# Substitutions in a nanobody against dihydrodipicolinate reductase

The target, dihydrodipicolinate reductase from Nitratireductor sp.: MWIIRVLTFWLLGTSSLMAAALSEPEMRTVLSGNSIISPDFGCVYYDPSGKSVSVIRSGEKFDGRWIIKDGLYYSNGQCGLTGCTLDGEWPSFTFNRTDGGYTQPVIVIKGNYCEKDGIVS

The starting binder, a nanobody: QVQLQESGGGLVQAGGSLRLSCAASGRTFSINEMGWFRKAPGKEREFVAAIDLIGGNTYYADSVKGRFAFSRDNAKNTVYLQMNSLKPEDTAVYYCVATAFITSYGGSPKLIAYWGQGTQVTVSS

Structure prediction before any mutation:
Amino acid sequence: MWIIRVLTFWLLGTSSLMAAALSEPEMRTVLSGNSIISPDFGCVYYDPSGKSVSVIRSGEKFDGRWIIKDGLYYSNGQCGLTGCTLDGEWPSFTFNRTDGGYTQPVIVIKGNYCEKDGIVS
Amino acid sequence: QVQLQESGGGLVQAGGSLRLSCAASGRTFSINEMGWFRKAPGKEREFVAAIDLIGGNTYYADSVKGRFAFSRDNAKNTVYLQMNSLKPEDTAVYYCVATAFITSYGGSPKLIAYWGQGTQVTVSS
């Protein structure tokens, strides 16, 4: 009797834990005050005020905005219309557009990594 | 503060083509992304295509990939949706949408969406 309950609990527990996208508080903890890097675009720093700084691979800098609303990430650029989920675990995550077709793997770095040395280094 | 005007809808036979236009006016410098959604009778509004005005990337719903092409004018205030190989299932009202970030004095940014009035596309079999 108890063995059947344990097996059922095991299967449900493991599957659920591995499938979920980050909640809004988890996403805010990962992004706010931190930076992301990606081989596809360079670096983005997320100021806790909702401002962002992007440094592209050429070294050029752009100011932007970011928010988390209703469990979805929005920013200038790629996640600006329908929003994105954030999936994964520290330090490796993936942004996914909710309108389909786009994925963007990133590595998260604590603090303002993008402006430390202008990122080109 | 942003006005969107769609044009280019109409009646076309299956296999035909239409080109939708969306002209943005007003405070357009703050527009972040533009896109198209469609609403067919008895269905929920669905995403069709989007263009990132900063990077120029385009995104498509699976149902329209390879048939629809999203582009922008050199003027940067008008976007186009070229619709080829149209099917009866593409019959819908097509809405242009644009998003922009706004910031109140001392406040956090907010994302605002502006919608056009829609243009009817009808694909006959």

The target site combines hydrophobic side chains (Ile67, Tyr74, Leu81), basic ones (Arg65, Lys69, Arg97), acidic Asp99 and accessible backbone from Ser75 to Gly80. Numbering is sequential along each chain, with no antibody scheme.

All structures and binding effects here are computed, not measured. Each variant alters the incumbent, the best binder so far.

## Glutamate 33 to lysine, glycine 35 to tryptophan

What do a reversed charge and added bulk do in CDR1?

The variant ranks far lower, with no reliable pose. Binder Glu33 forms a salt bridge with target Arg97, which lysine would probably repel. Tryptophan may also crowd target Leu81, which glycine only grazes.

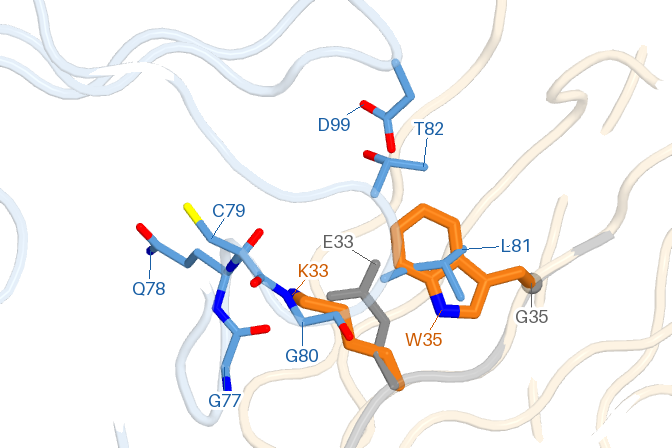
Glutamate 33 to lysine and glycine 35 to tryptophan on the earlier pose, with old side chains gray, new ones orange and target residues, including Leu81 and Asp99, blue. Dashes in these pictures mark polar contacts in a single prediction; the text follows the consensus of the predictions, so the two can differ.

## Glycine 35 to alanine, aspartate 52 to glutamate, proline 109 to leucine

How does modest enlargement in all three CDRs fare?

Predicted affinity is far lower. The original residues sit by target Leu81, Gly77 and the Gly50/Arg65/Ile67 patch, respectively. The variant's placement is uncertain, so its contacts cannot identify a cause.

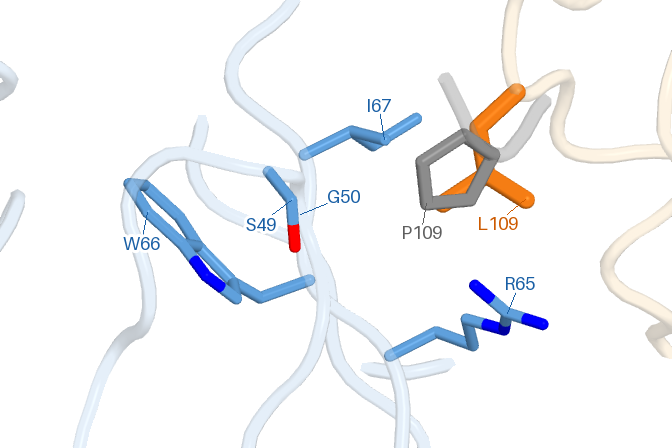
Proline 109 to leucine near target Gly50, Arg65 and Ile67.

## Glutamate 33 to glutamine, tyrosine 59 to aspartate, phenylalanine 101 to glycine

What follows from replacing an acid and two aromatic rings?

This is predicted to impair binding, and no dependable pose emerges. Glycine cannot reproduce binder Phe101's broad packing over target residues 65–67 and 74–76. Target Arg97 also loses its salt-bridge partner and the tyrosine ring against it. Any of these losses could contribute.

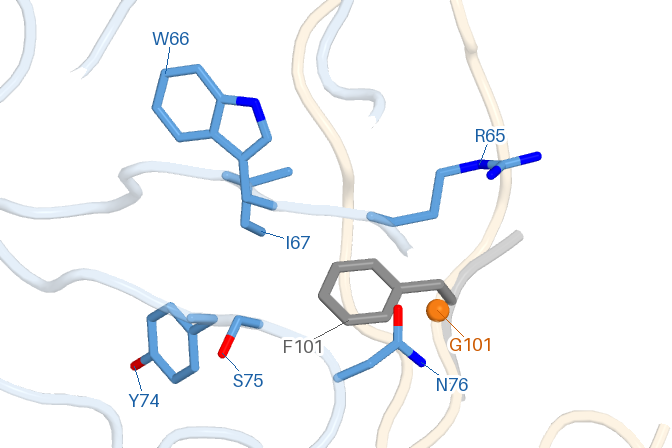
Phenylalanine 101 to glycine on the earlier pose, near target Arg65, Trp66 and Tyr74.

## Asparagine 32 to tryptophan, aspartate 52 to asparagine, alanine 113 to phenylalanine

How does the binder fare with two more aromatics and one less acid?

It ranks higher and becomes the incumbent. Binder Phe113 reaches target Lys69, Tyr74 and Leu81, where alanine has no lasting contact. Binder Asn52 turns packing against target Gly77 into a hydrogen bond to its backbone. Binder Trp32 trades asparagine's hydrogen bonds for wider packing over target Arg65 and residues 74–76. Extra buried surface plausibly helps, but no substitution is isolated.

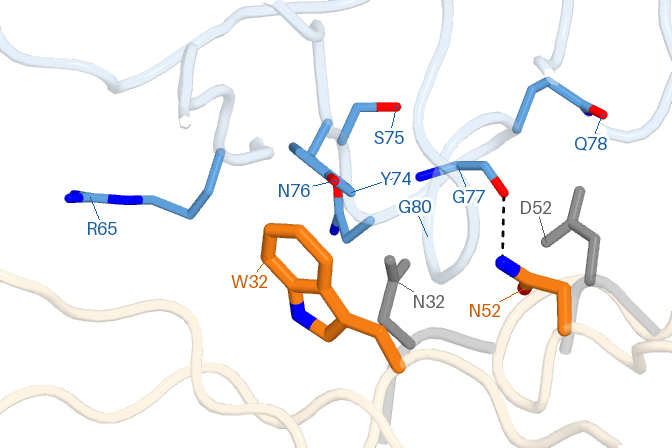
Asparagine 32 to tryptophan and aspartate 52 to asparagine near target Tyr74, Asn76 and Gly77.

## Glycine 35 to isoleucine, alanine 50 to glutamate, asparagine 52 to serine

What if two small residues grow while another shrinks?

The variant ranks far worse and cannot be placed with confidence. Binder Gly35 and Ala50 both skim target Leu81, so larger residues may not fit. Serine may also be too short to keep the hydrogen bond to target Gly77.

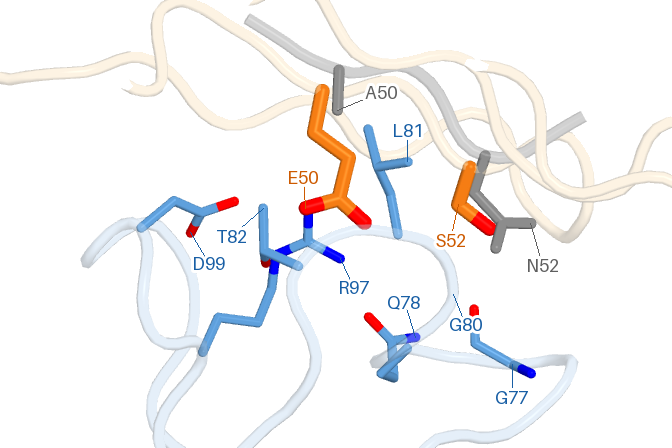
Alanine 50 to glutamate and asparagine 52 to serine on the earlier pose, near target Gly77, Leu81 and Arg97.

## Tryptophan 32 to aspartate, glutamate 33 to serine, methionine 34 to isoleucine

Does rewriting three consecutive CDR1 residues help or hurt?

It is expected to hurt greatly. The tryptophan covering target residues 74–76 goes, as does the glutamate paired with target Arg97, while methionine only brushes target Leu81. Without a trustworthy pose, these effects are hard to separate.

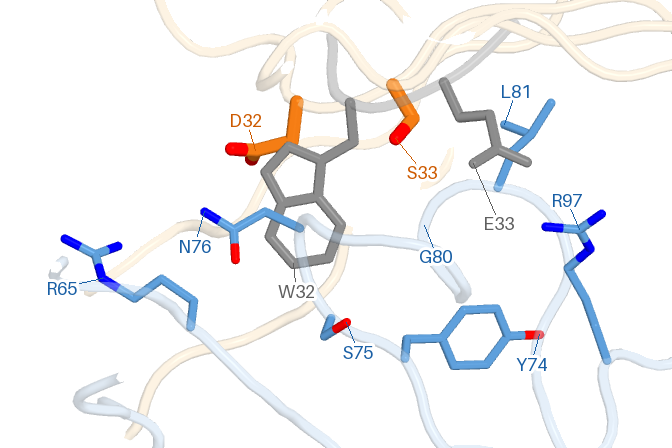
Tryptophan 32 to aspartate and glutamate 33 to serine near target Arg65, Asn76 and Arg97.

## Asparagine 52 to serine, leucine 111 to tryptophan

What comes of a smaller CDR2 residue and a larger CDR3 residue?

Predicted affinity is much lower, and the binding geometry is unresolved. Binder Leu111 already rests against target Tyr74, so an indole might overfill that space. Serine again puts the hydrogen bond to target Gly77 at risk.

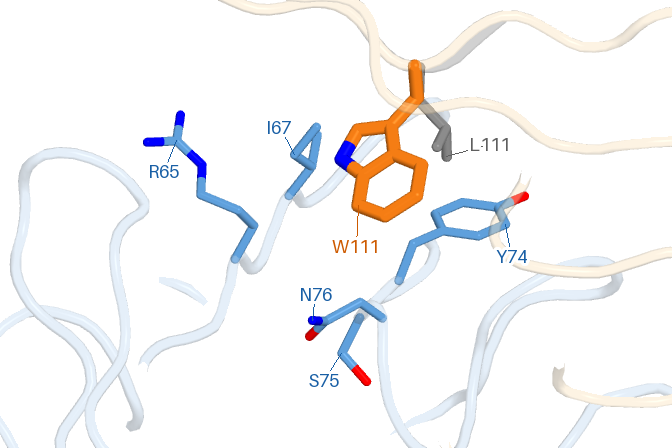
Leucine 111 to tryptophan on the earlier pose, near target Ile67 and Tyr74.

## Alanine 50 to isoleucine, tyrosine 59 to leucine, threonine 99 to aspartate

How do two aliphatic residues and a new acid compare with the incumbent?

They rank far lower, with no convincing pose. Binder Thr99 hydrogen-bonds to target Gly80's backbone and touches target Leu81, where burying a carboxylate could be costly. Leucine also cannot make binder Tyr59's hydrogen bond to target Gln78.

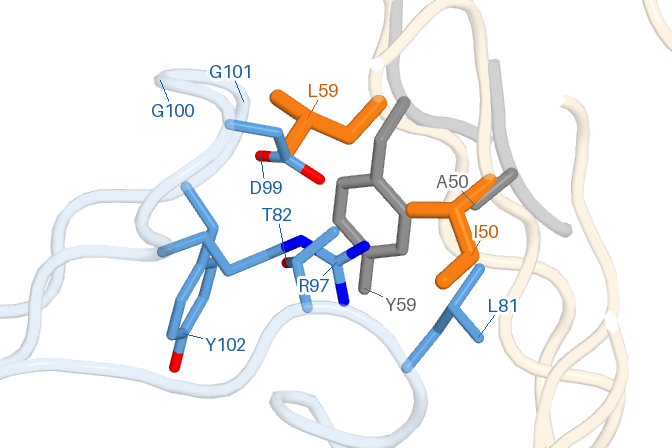
Alanine 50 to isoleucine and tyrosine 59 to leucine on the earlier pose, near target Leu81, Arg97 and Tyr102.

## Methionine 34 to isoleucine, proline 109 to isoleucine

What does a pair of isoleucines do?

The pair is predicted to improve binding and is carried forward. Binder Ile109 settles against target Gly50 and Arg65, whereas the incumbent's proline only grazes that arginine. Binder position 34 remains marginal, making 109 the likelier contributor, although binder Trp32 also gains a hydrogen bond to target Ser75's backbone.

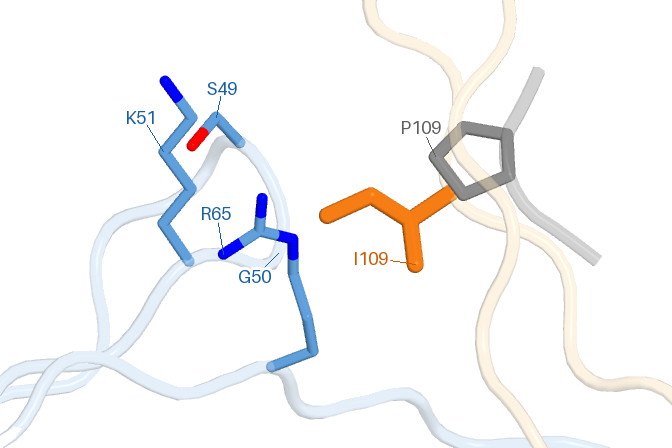
Proline 109 to isoleucine near target Gly50 and Arg65.

## Asparagine 57 to histidine, tyrosine 59 to phenylalanine

What happens when two polar CDR2 residues change?

The ranking is about level, and the incumbent stays. Both hydrogen bonds to target Gln78 disappear, while phenylalanine keeps tyrosine's packing against target Arg97 and Gly101. Those bonds appear to contribute little.

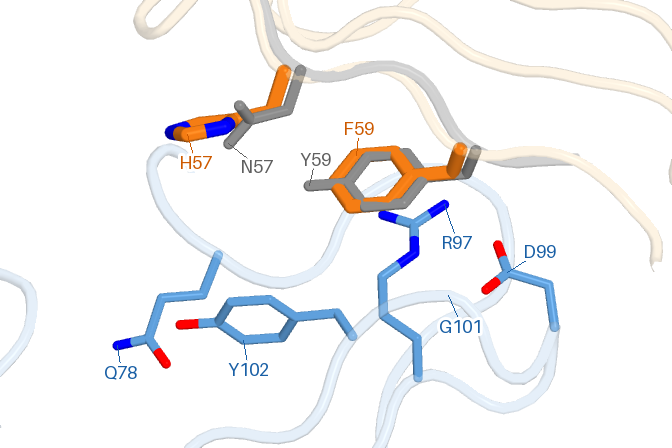
Asparagine 57 to histidine and tyrosine 59 to phenylalanine near target Gln78 and Arg97.

## Isoleucine 34 to asparagine, alanine 98 to valine, isoleucine 109 to leucine

How do these shifts in polarity and branching fare?

The variant ranks worse. Binder Leu109 keeps target Arg65 but swaps target Gly50 for Ile67, and binder Phe101 loses target Arg65 and Trp66. Binder positions 34 and 98 still hardly reach target Leu81, so any effect there may come through the nanobody's own packing.

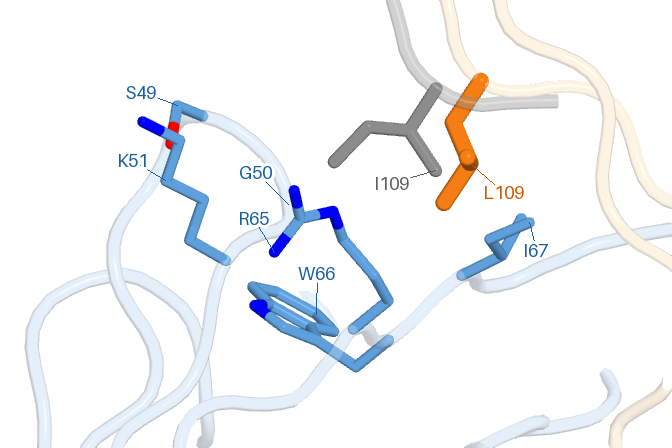
Isoleucine 109 to leucine near target Gly50, Arg65 and Ile67.

## Glycine 35 to aspartate, threonine 103 to arginine, leucine 111 to isoleucine

What do two new charges and a leucine isomer bring?

They are predicted to impair binding severely, leaving the pose in doubt. Aspartate would sit near hydrophobic target Leu81, and arginine near like-charged target Arg65. Isoleucine might also disturb leucine's fit against target Ile67, Lys69 and Tyr74.

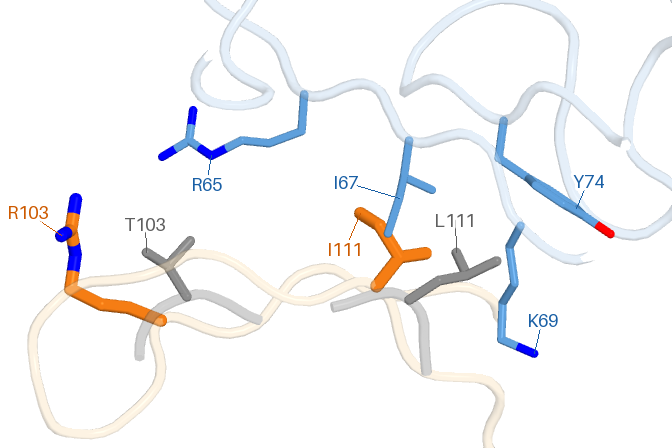
Threonine 103 to arginine and leucine 111 to isoleucine on the earlier pose, near target Arg65, Ile67 and Tyr74.

## Tryptophan 32 to aspartate, phenylalanine 101 to leucine

What if two interface aromatics become smaller residues?

Predicted affinity is higher, and both substitutions are kept. Binder Asp32 gives up tryptophan's hydrogen bond to target Ser75 but forms a salt bridge with target Arg65. Binder Leu101 covers less of the target than phenylalanine, yet its backbone hydrogen-bonds to that same arginine. These polar gains may outweigh the lost packing. Since Asp32 and Ile34 are now both tolerated in the binder, Ser33 becomes the main suspect in the earlier CDR1 triple substitution.

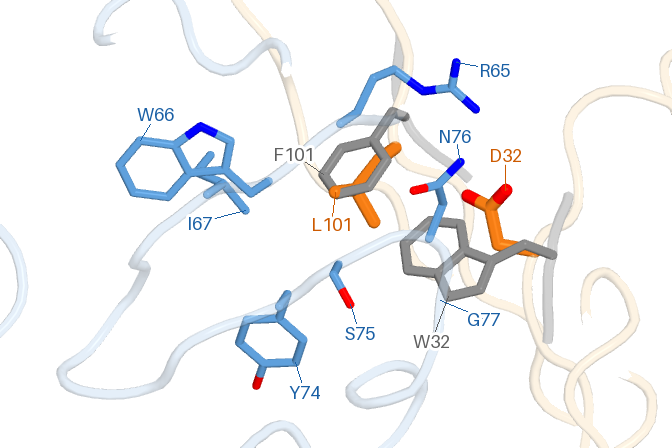
Tryptophan 32 to aspartate and phenylalanine 101 to leucine near target Arg65, Trp66 and Asn76.

## Glutamate 33 to serine, alanine 100 to serine

Where does a variant with two new serines rank?

It ranks far lower. Binder Ser33 still touches target Gly80 and Leu81, but loses the salt bridge to target Arg97 and the hydrogen bond to target Leu81's backbone. Binder position 100 has no stable contact either way, so losing the acid is the likelier cause.

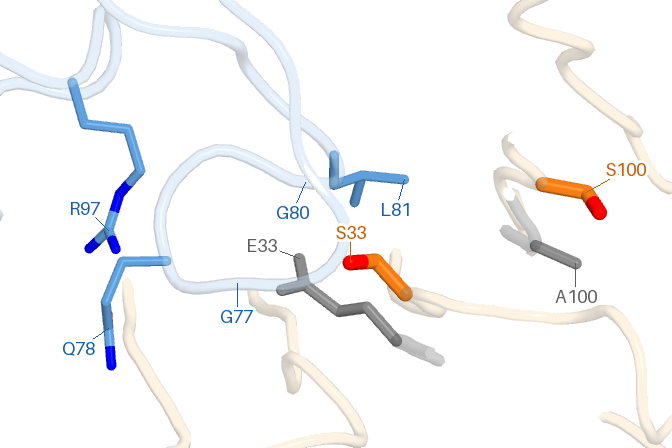
Glutamate 33 to serine and alanine 100 to serine near target Gly80, Leu81 and Arg97.

## Glutamate 33 to leucine, threonine 99 to phenylalanine, leucine 101 to tyrosine

Does a more hydrophobic, aromatic center help or hurt?

It is expected to hurt badly, and no clear pose results. Leucine removes the charge facing target Arg97. The rings may crowd target Leu81, which threonine touches, or displace the binder's backbone bond to target Arg65.

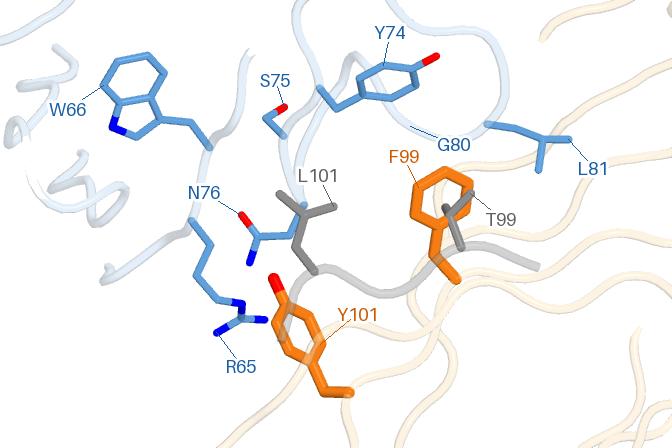
Threonine 99 to phenylalanine and leucine 101 to tyrosine on the earlier pose, near target Arg65, Ser75 and Leu81.

## Glutamate 33 to aspartate, threonine 58 to isoleucine, threonine 99 to lysine

What results from shortening the acid and replacing two threonines?

The variant ranks better and replaces the incumbent. Binder Lys99 exchanges threonine's contact with target Leu81 for hydrogen bonds to target Ser75 and Gly80, whose backbone carbonyls suit an amine. Binder Asn52 moves its hydrogen bond from target Gly77 to Asn76, while binder Ile58 makes no lasting contact.

Like serine, binder Asp33 keeps its packing but loses glutamate's salt bridge and hydrogen bond. Negative charge may matter more than those particular bonds, or the lysine may compensate.

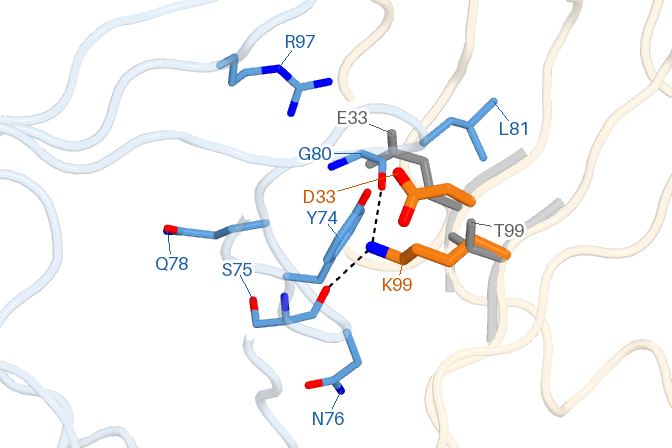
Glutamate 33 to aspartate and threonine 99 to lysine near target Ser75, Gly80 and Arg97.

## The resulting design and the target's preferences

The best design overall, with a confidently predicted interface, ranks far higher than the start: QVQLQESGGGLVQAGGSLRLSCAASGRTFSIDDIGWFRKAPGKEREFVAAINLIGGNIYYADSVKGRFAFSRDNAKNTVYLQMNSLKPEDTAVYYCVAKALITSYGGSIKLIFYWGQGTQVTVSS

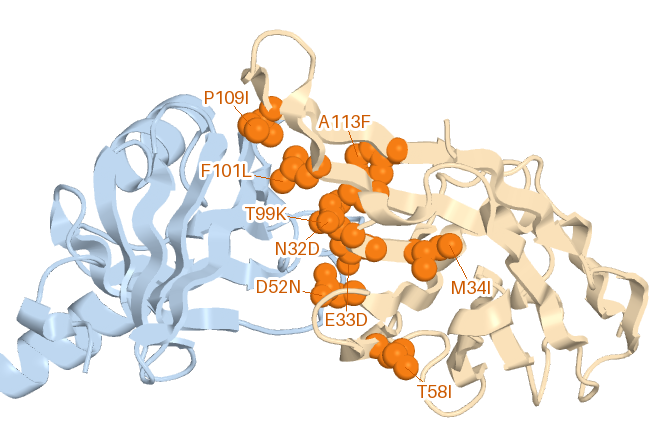
The whole final complex, with the target pale blue, the binder pale orange and side chains that differ from the start as orange spheres.

Because substitutions come in groups, single-position preferences are inferences. The predictions favor hydrogen-bond donors facing the target's backbone from Ser75 to Gly80, supplied by binder Asn52 and Lys99. They also favor an acid at binder position 33 and accept one at 32, although neither retains a salt bridge in the final model.

Around this polar center, they favor hydrophobic packing: binder Leu101 and Ile109 against target Arg65, binder Leu111 and Phe113 against target Tyr74, and an aromatic ring at binder position 59 against target Arg97. Binder framework residues Phe37 and Phe47 add contacts around target Thr82.

The predictions disfavor variants that remove the acid at binder position 33, enlarge binder Gly35 or Ala50, put serine at 52, replace binder Leu111, or place aspartate or phenylalanine at binder position 99.